The target was an ArsR family transcriptional regulator from Mycobacteriales.

Target sequence: MSGREELLDLADRWAGLFKLLGDPTRLRLLAVMHHRAPGTATVTDLAEATGVRVATASAALRAMEAAGVVSGERVGREVRYTLDNSRIHDVLHHVGFSHDSYSHESLD

Starting minibinder sequence: MTEEERQLLLDTARDLYAALRNFIEIGRELGGITDEQRAEVRRRARPFRELADRFVELADANA

Predicted complex (target, then binder):
């Protein structure tokens, strides 16, 4: 068993995730959803927080829902979206999107 | 290695590099992060950059 096969397996398992994260609009939306409580962000909220038009946010969210990354729930006339993919959640945590300041561990 | 496998490595590396760029740029654009916070994102993202480099190296070795 070689490092070659491990790298191919990793690429195969992670390709879709990094394709999503390589899209700046999708990453912005995911970052905002990651920060907020599950099931609280509407399409309008997400568009405002990321600075994109509602139509752009809606299209991106529907694409990510089709890919199994987010889930939408209808609440009244709005759809609320939740980041519902543990891999993406873990990557965002790992790179520090949810972190407080790292000012040399002054808070730890 | 098949051509499909080689292309998977190259495509995944390309997407990884783009994601790393976005991690840094989105922190800037959403406002308020310091140079120290940006440096921390770069440090935490280094294993991903190294992985992308390994994908490219493997694909190139089998070209």
């Amino acid at each position: 068993m070689s490092g070659r096969e491990e790298l191919l397996d990793l690429a195969d398992r992670w390709a879709g995730l990094f394709k999503l994260l390589g899209d700046p609009t999708r990453l912005r939306l995911l970052a905002v959803m990651h920060h907020r409580a599950p099931g609280t962000a509407t399409v309008t909220d997400l568009a405002e927080a990321t600075g994109v038009r509602v139509a752009t946010a809606s299209a991106a969210l529907r694409a990510m829902e089709a890919a199994g990354v987010v889930s939408g729930e209808r609440v009244g006339r709005e759809v609320r979206y939740t980041l519902d993919n543990s891999r993406i959640h873990d990557v965002l945590h790992h790179v520090g999107f949810s972190h407080d300041s790292y000012s040399h561990e002054s808070l730890d | 290695m098949t051509e499909e496998e080689r292309q998977l490595l190259l495509d995944t590396a390309r997407d990884l590099y783009a994601a790393l760029r976005n991690f840094i740029e989105i922190g800037r654009e959403l406002g308020g992060i310091t140079d120290e916070q940006r440096a921390e994102v770069r440090r935490r993202a280094r294993p991903f950059r190294e992985l992308a480099d390994r994908f490219v190296e493997l694909a190139d070795a089998n070209a």

All structures and binding outcomes described here were computed, and none was measured.

The first variant carried V41M in binder helix 2, where the valine only grazed target V95. Owing to this change, the predicted complex strengthened, and the variant became the incumbent. M41 packed against target V95, probably because its longer, unbranched side chain crossed a gap that valine could not.

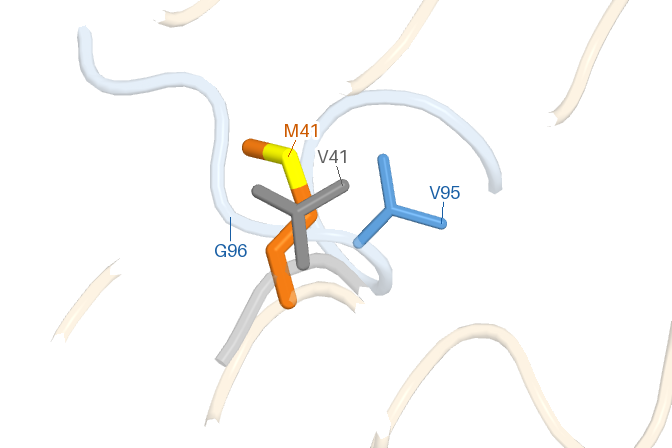
V41M beside target V95 and G96, with the old side chain in gray, the new one in orange and target residues in blue. The close-ups each come from a single predicted structure, whose polar contacts are dashed; the description keeps to bonds found in a majority of the models.

M41I replaced that methionine, which lay against target V95, with another hydrophobic residue. The variant was predicted to bind less avidly than the incumbent, so M41 stayed. Like valine, I41 hardly reached target V95. Both residues branch close to the backbone, which suggested that this position needed reach and flexibility as well as hydrophobicity.

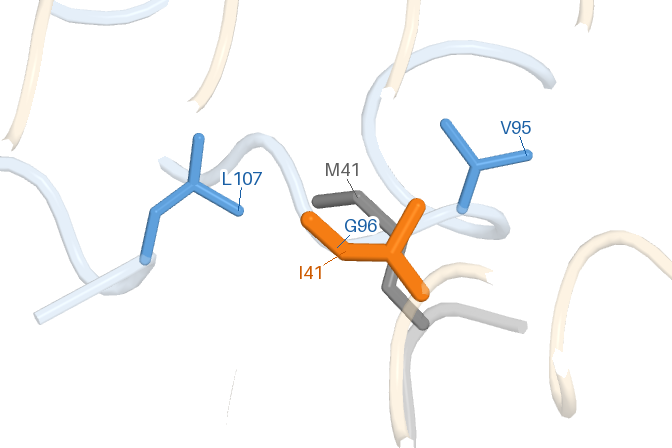
M41I with target V95, G96 and L107.

T12W changed a small residue in binder helix 1 that rested on target A11. Computation placed the variant far below the incumbent. W12 touched target A11, W14 and A15, but binder M1 lost contact with target L8, binder L8 with target D12, and binder F55 with target L10. The bulky indole may have wedged apart closely fitted helices, gaining local contact at the expense of the surrounding interface.

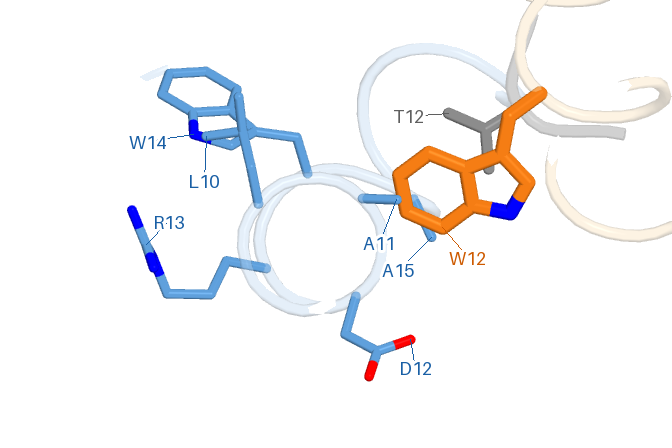
T12W with target residues L10 through A15.

R54F put an aromatic ring in binder helix 2, where the arginine leaned on target L7. In its presence, modelled binding appeared greatly diminished. F54 still touched target L7, and binder L51 picked up target L10, so the contacts did not explain the loss. Possibly the site was partly exposed and better served by a residue with a charged, water-friendly tip.

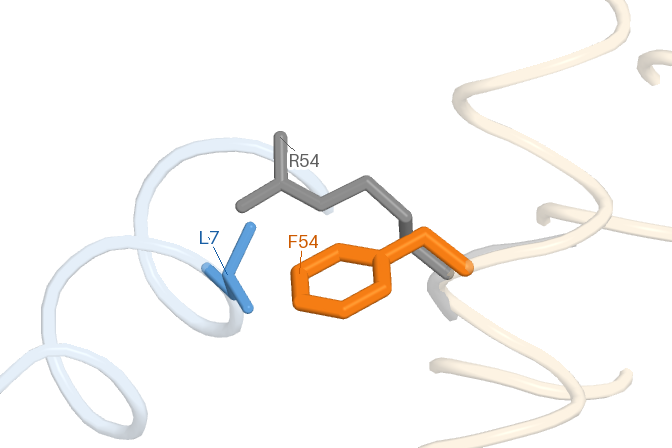
R54F with target L7.

I26Q made a polar residue of an isoleucine in binder helix 1 that nestled against target P24, L27 and R28. With this change introduced, predicted binding stayed about the same, and I26 was retained. Q26 kept those neighbours and added a hydrogen bond to target R28. Nearby, binder N22 traded packing on target P24 for G22 and gained a hydrogen bond to the backbone of target D23, while binder L30 lost target V32. The polar gains may have roughly offset the lost packing.

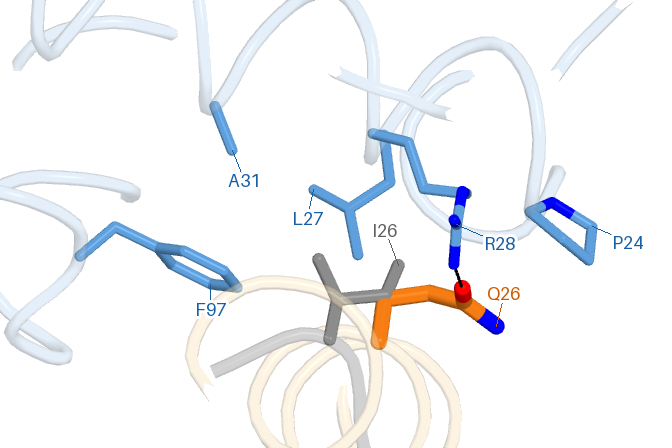
I26Q with target P24, L27, R28, A31 and F97.

N22W replaced an asparagine in binder helix 1 that hydrogen-bonded to the backbone of target L21 and G22 and touched target P24 and L27. Given this change, the variant was expected to fall short of the incumbent in binding. W22 lay against target G22 and P24, without the hydrogen bonds or the L27 contact. A compact amide probably suited this stretch of target backbone better than a large ring did.

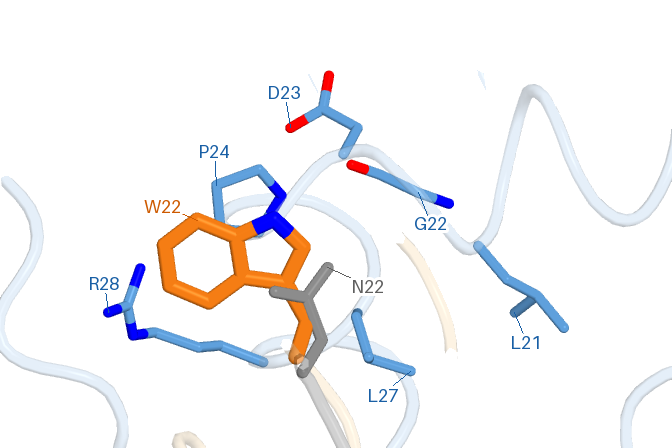
N22W with target L21, G22, D23, P24, L27 and R28.

R44M altered a residue in binder helix 2 that packed against target H94 and V95 and hydrogen-bonded to H94 through its own backbone. Owing to the change, the modelled complex weakened sharply. M44 preserved those interactions, while binder T12 gained target F18 and binder F55 lost target L10. These shifts did little to account for so large a drop. The arginine's charge or its capacity to donate hydrogen bonds may have mattered, since methionine mimics only its nonpolar stalk.

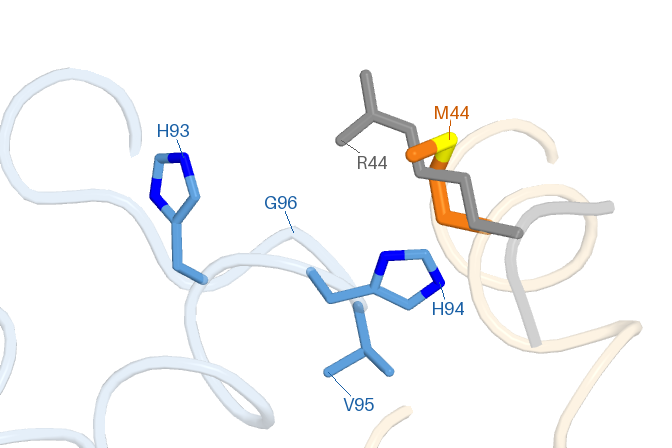
R44M with target H93, H94, V95 and G96.

L9M lengthened a side chain in binder helix 1 that touched target L8. The prediction put this variant below the incumbent. M9 reached target L7 as well as L8, and binder E5 formed a salt bridge with target R4, so the contacts offered no clear cause. One possibility was that the more flexible methionine cost more to hold in place than leucine.

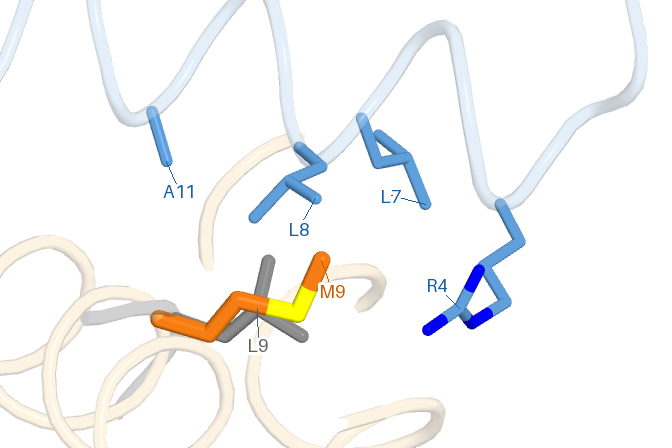
L9M with target R4, L7, L8 and A11.

F48N substituted a small amide for a ring in binder helix 2 that sat against target F18, V91 and V95. In its presence, predicted binding appeared severely diminished. The variant could not be placed reliably on the target, leaving its new contacts unknown. Asparagine would probably have left a cavity in this hydrophobic patch, with few partners for its polar atoms.

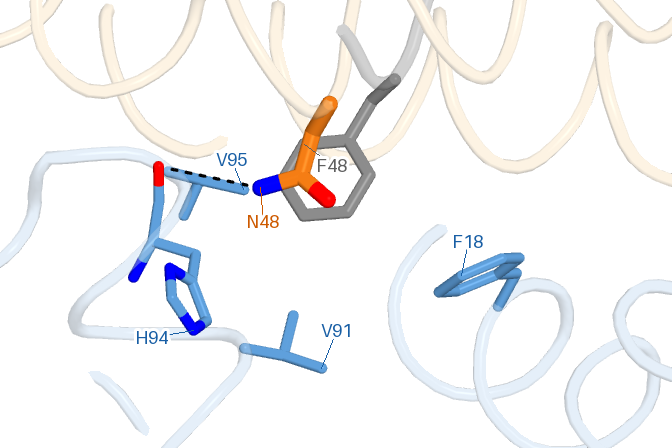
F48N with target F18, V91, H94 and V95.

D15N removed the charge from a residue in binder helix 1 that lay alongside target F18 and K19. The variant was predicted to bind about as well as the incumbent and was not carried forward. N15 touched the same target residues. Although the lysine was close, the aspartate had formed no salt bridge with it, so shape may have counted for more than charge here.

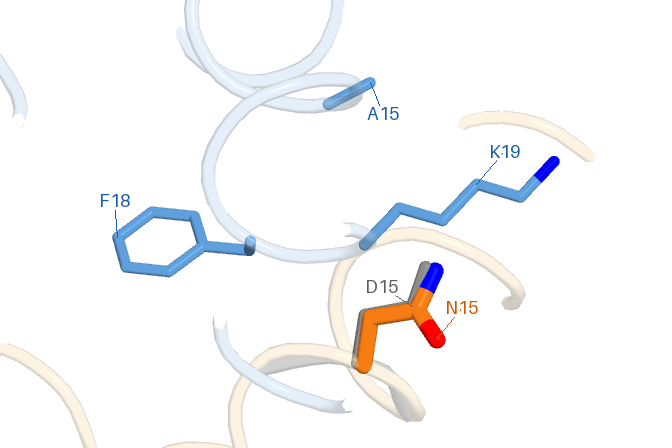
D15N with target A15, F18 and K19.

M1V shortened the binder's first residue, which sat in a loop and contacted target R4 and L8. Computation ranked the variant below the incumbent. V1 held on to target L8 but no longer met target R4. Even at the end of the chain, the reach of methionine seemed to provide useful packing.

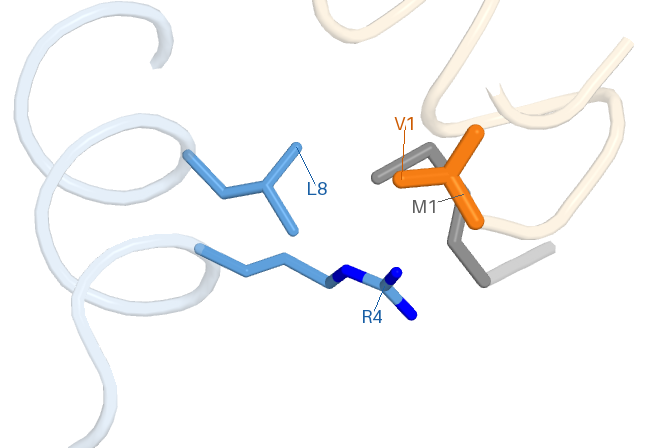
M1V with target R4 and L8.

T12Q put a longer polar side chain in place of the binder helix 1 threonine that faced target A11. With glutamine present, modelled binding appeared diminished. Q12 hydrogen-bonded to the backbone of target A11 and W14 and packed against target A11 and A15. Elsewhere, binder N22 gained packing on target G22, and binder L30 lost target V32. Taken with T12W, this suggested that space at position 12 was tight, and that new hydrogen bonds did not repay the extra bulk.

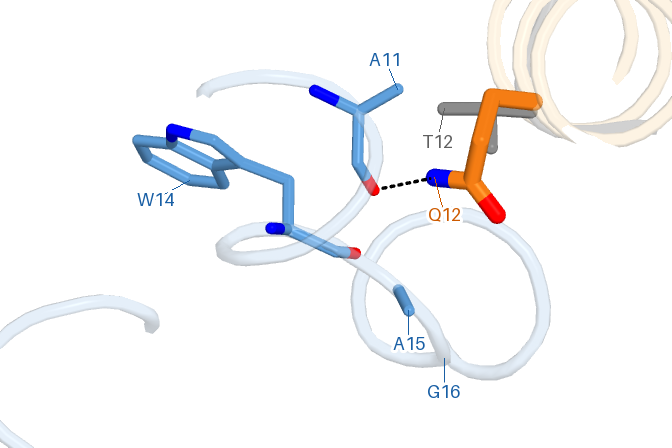
T12Q with target A11, W14, A15 and G16.

L51R brought a positive charge to a position in binder helix 2 where leucine only brushed target L7 and L10. Once it was introduced, predicted binding weakened greatly. No dependable arrangement of the complex emerged, so the arginine's contacts could not be read. A long, charged side chain was probably hard to accommodate beside the target's leucines, however slight the original contact had been.

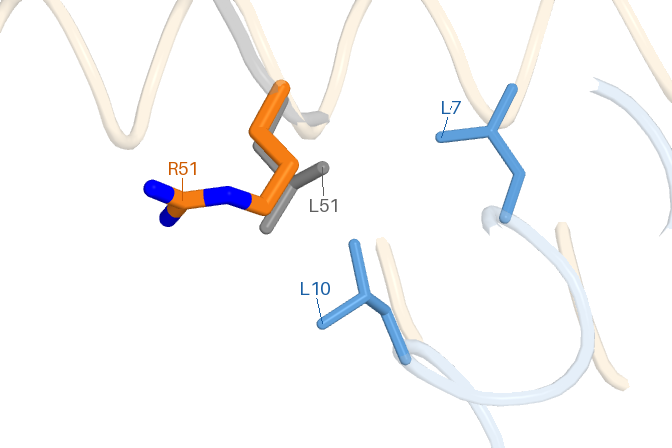
L51R laid onto the incumbent's pose, with target L7 and L10.

F55L trimmed a side chain in binder helix 2 that spanned target L7, L10 and A11. Given this change, the variant was expected to bind less well than the incumbent, which still differed from the start only by V41M. L55 touched target L7 alone. Leucine preserved the hydrophobic character but apparently lacked the breadth to cover this face of the target helix.

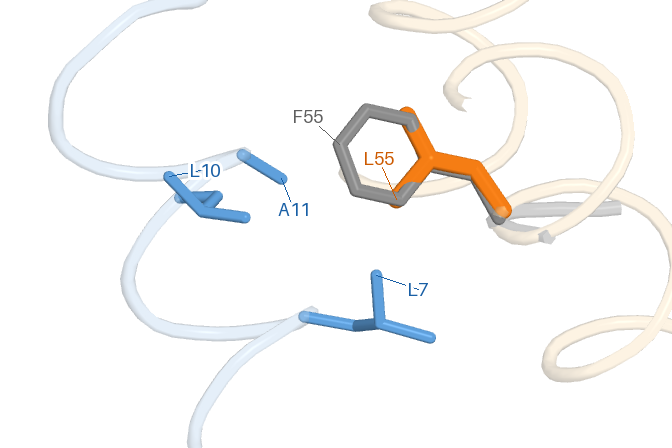
F55L with target L7, L10 and A11.

G31Q added a side chain in binder helix 1, where glycine had made no consistent contact with the target. Owing to this change, the computed complex strengthened, and the variant, carrying V41M and G31Q, became the incumbent. Q31 hydrogen-bonded to both the backbone and the side chain of target S98, while binder L30 shifted from target V32 to R28. Glutamine probably had the length and polarity to extend the interface onto this target loop.

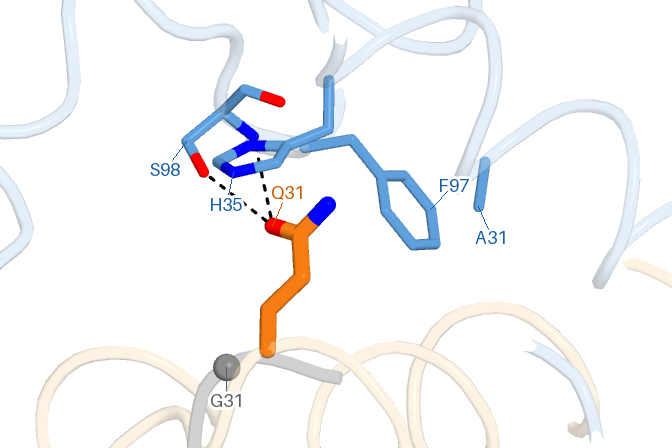
G31Q with target A31, H35, F97 and S98.

E5D shortened an acidic residue in binder helix 1 that, in the new incumbent, formed a salt bridge with target R4 and touched target L8. The variant was predicted to bind about as avidly as the incumbent, and E5 stayed. D5 kept the packing but lost the salt bridge. Binder T12 gained target F18, and binder L51 took over from F55 in touching target L10. The salt bridge had come and gone among earlier variants and probably contributed little, though the other shifts may have masked its loss.

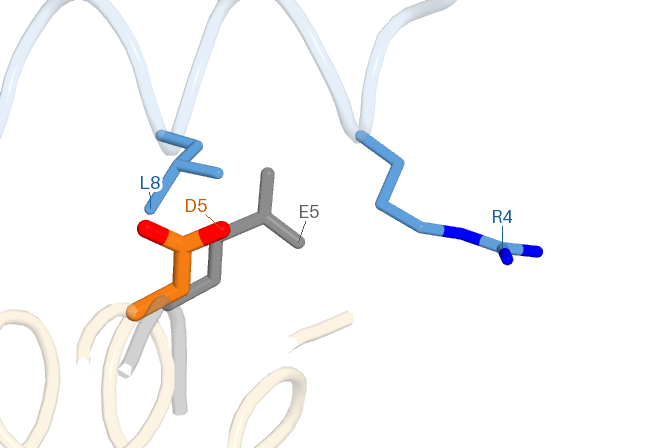
E5D with target R4 and L8.

L16I moved the branch point of a side chain in binder helix 1 that packed against target F18. Computation placed the variant above the incumbent, and the change was kept. I16 still touched target F18, while binder T12 gained target A15, binder A19 gained target F18, and binder F48 gained target W14. The benefit was probably indirect, with isoleucine's shape letting both binder helices settle more closely around this part of the target.

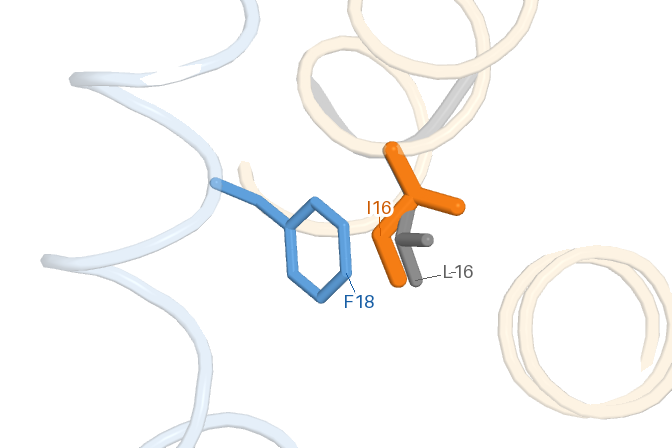
L16I with target F18.

The best design overall combined L16I, G31Q and V41M. It was predicted to bind far better than the starting design, and its interface was modelled with confidence.

Final sequence: MTEEERQLLLDTARDIYAALRNFIEIGRELQGITDEQRAEMRRRARPFRELADRFVELADANA

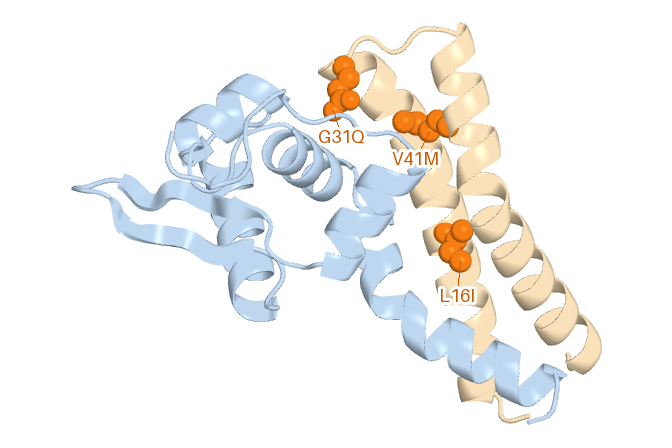
The whole final complex, with the target in pale blue, the binder in pale orange and the side chains that differ from the start as orange spheres.

Overall, the predictions favored a binder that covered the target's hydrophobic surface with closely fitting side chains. They preferred aromatic rings at binder F48, against target W14, F18 and V91, and at binder F55, across target L7, L10 and A11. They also preferred methionine's reach at binder positions 1 and 41, isoleucine at 16, leucine at 9 and 51, and a small residue such as threonine at 12. Binder F23, on target L21, L27, V95 and F97, and binder E29, salt-bridged to target R28, were part of the interface but were never varied.

Polar residues were favored where they met target backbone: binder N22 at target L21 and G22, binder Q31 at target S98, and binder R44 at target H94. Arginine was also strongly preferred to phenylalanine at binder position 54, for unclear reasons, whereas E5D, D15N and I26Q were tolerated without gain. The predictions argued against bulk at binder positions 12 and 22, a polar or charged residue at 48 or 51, shorter side chains at 1, 41 and 55, and hydrophobic replacements for the arginines at 44 and 54.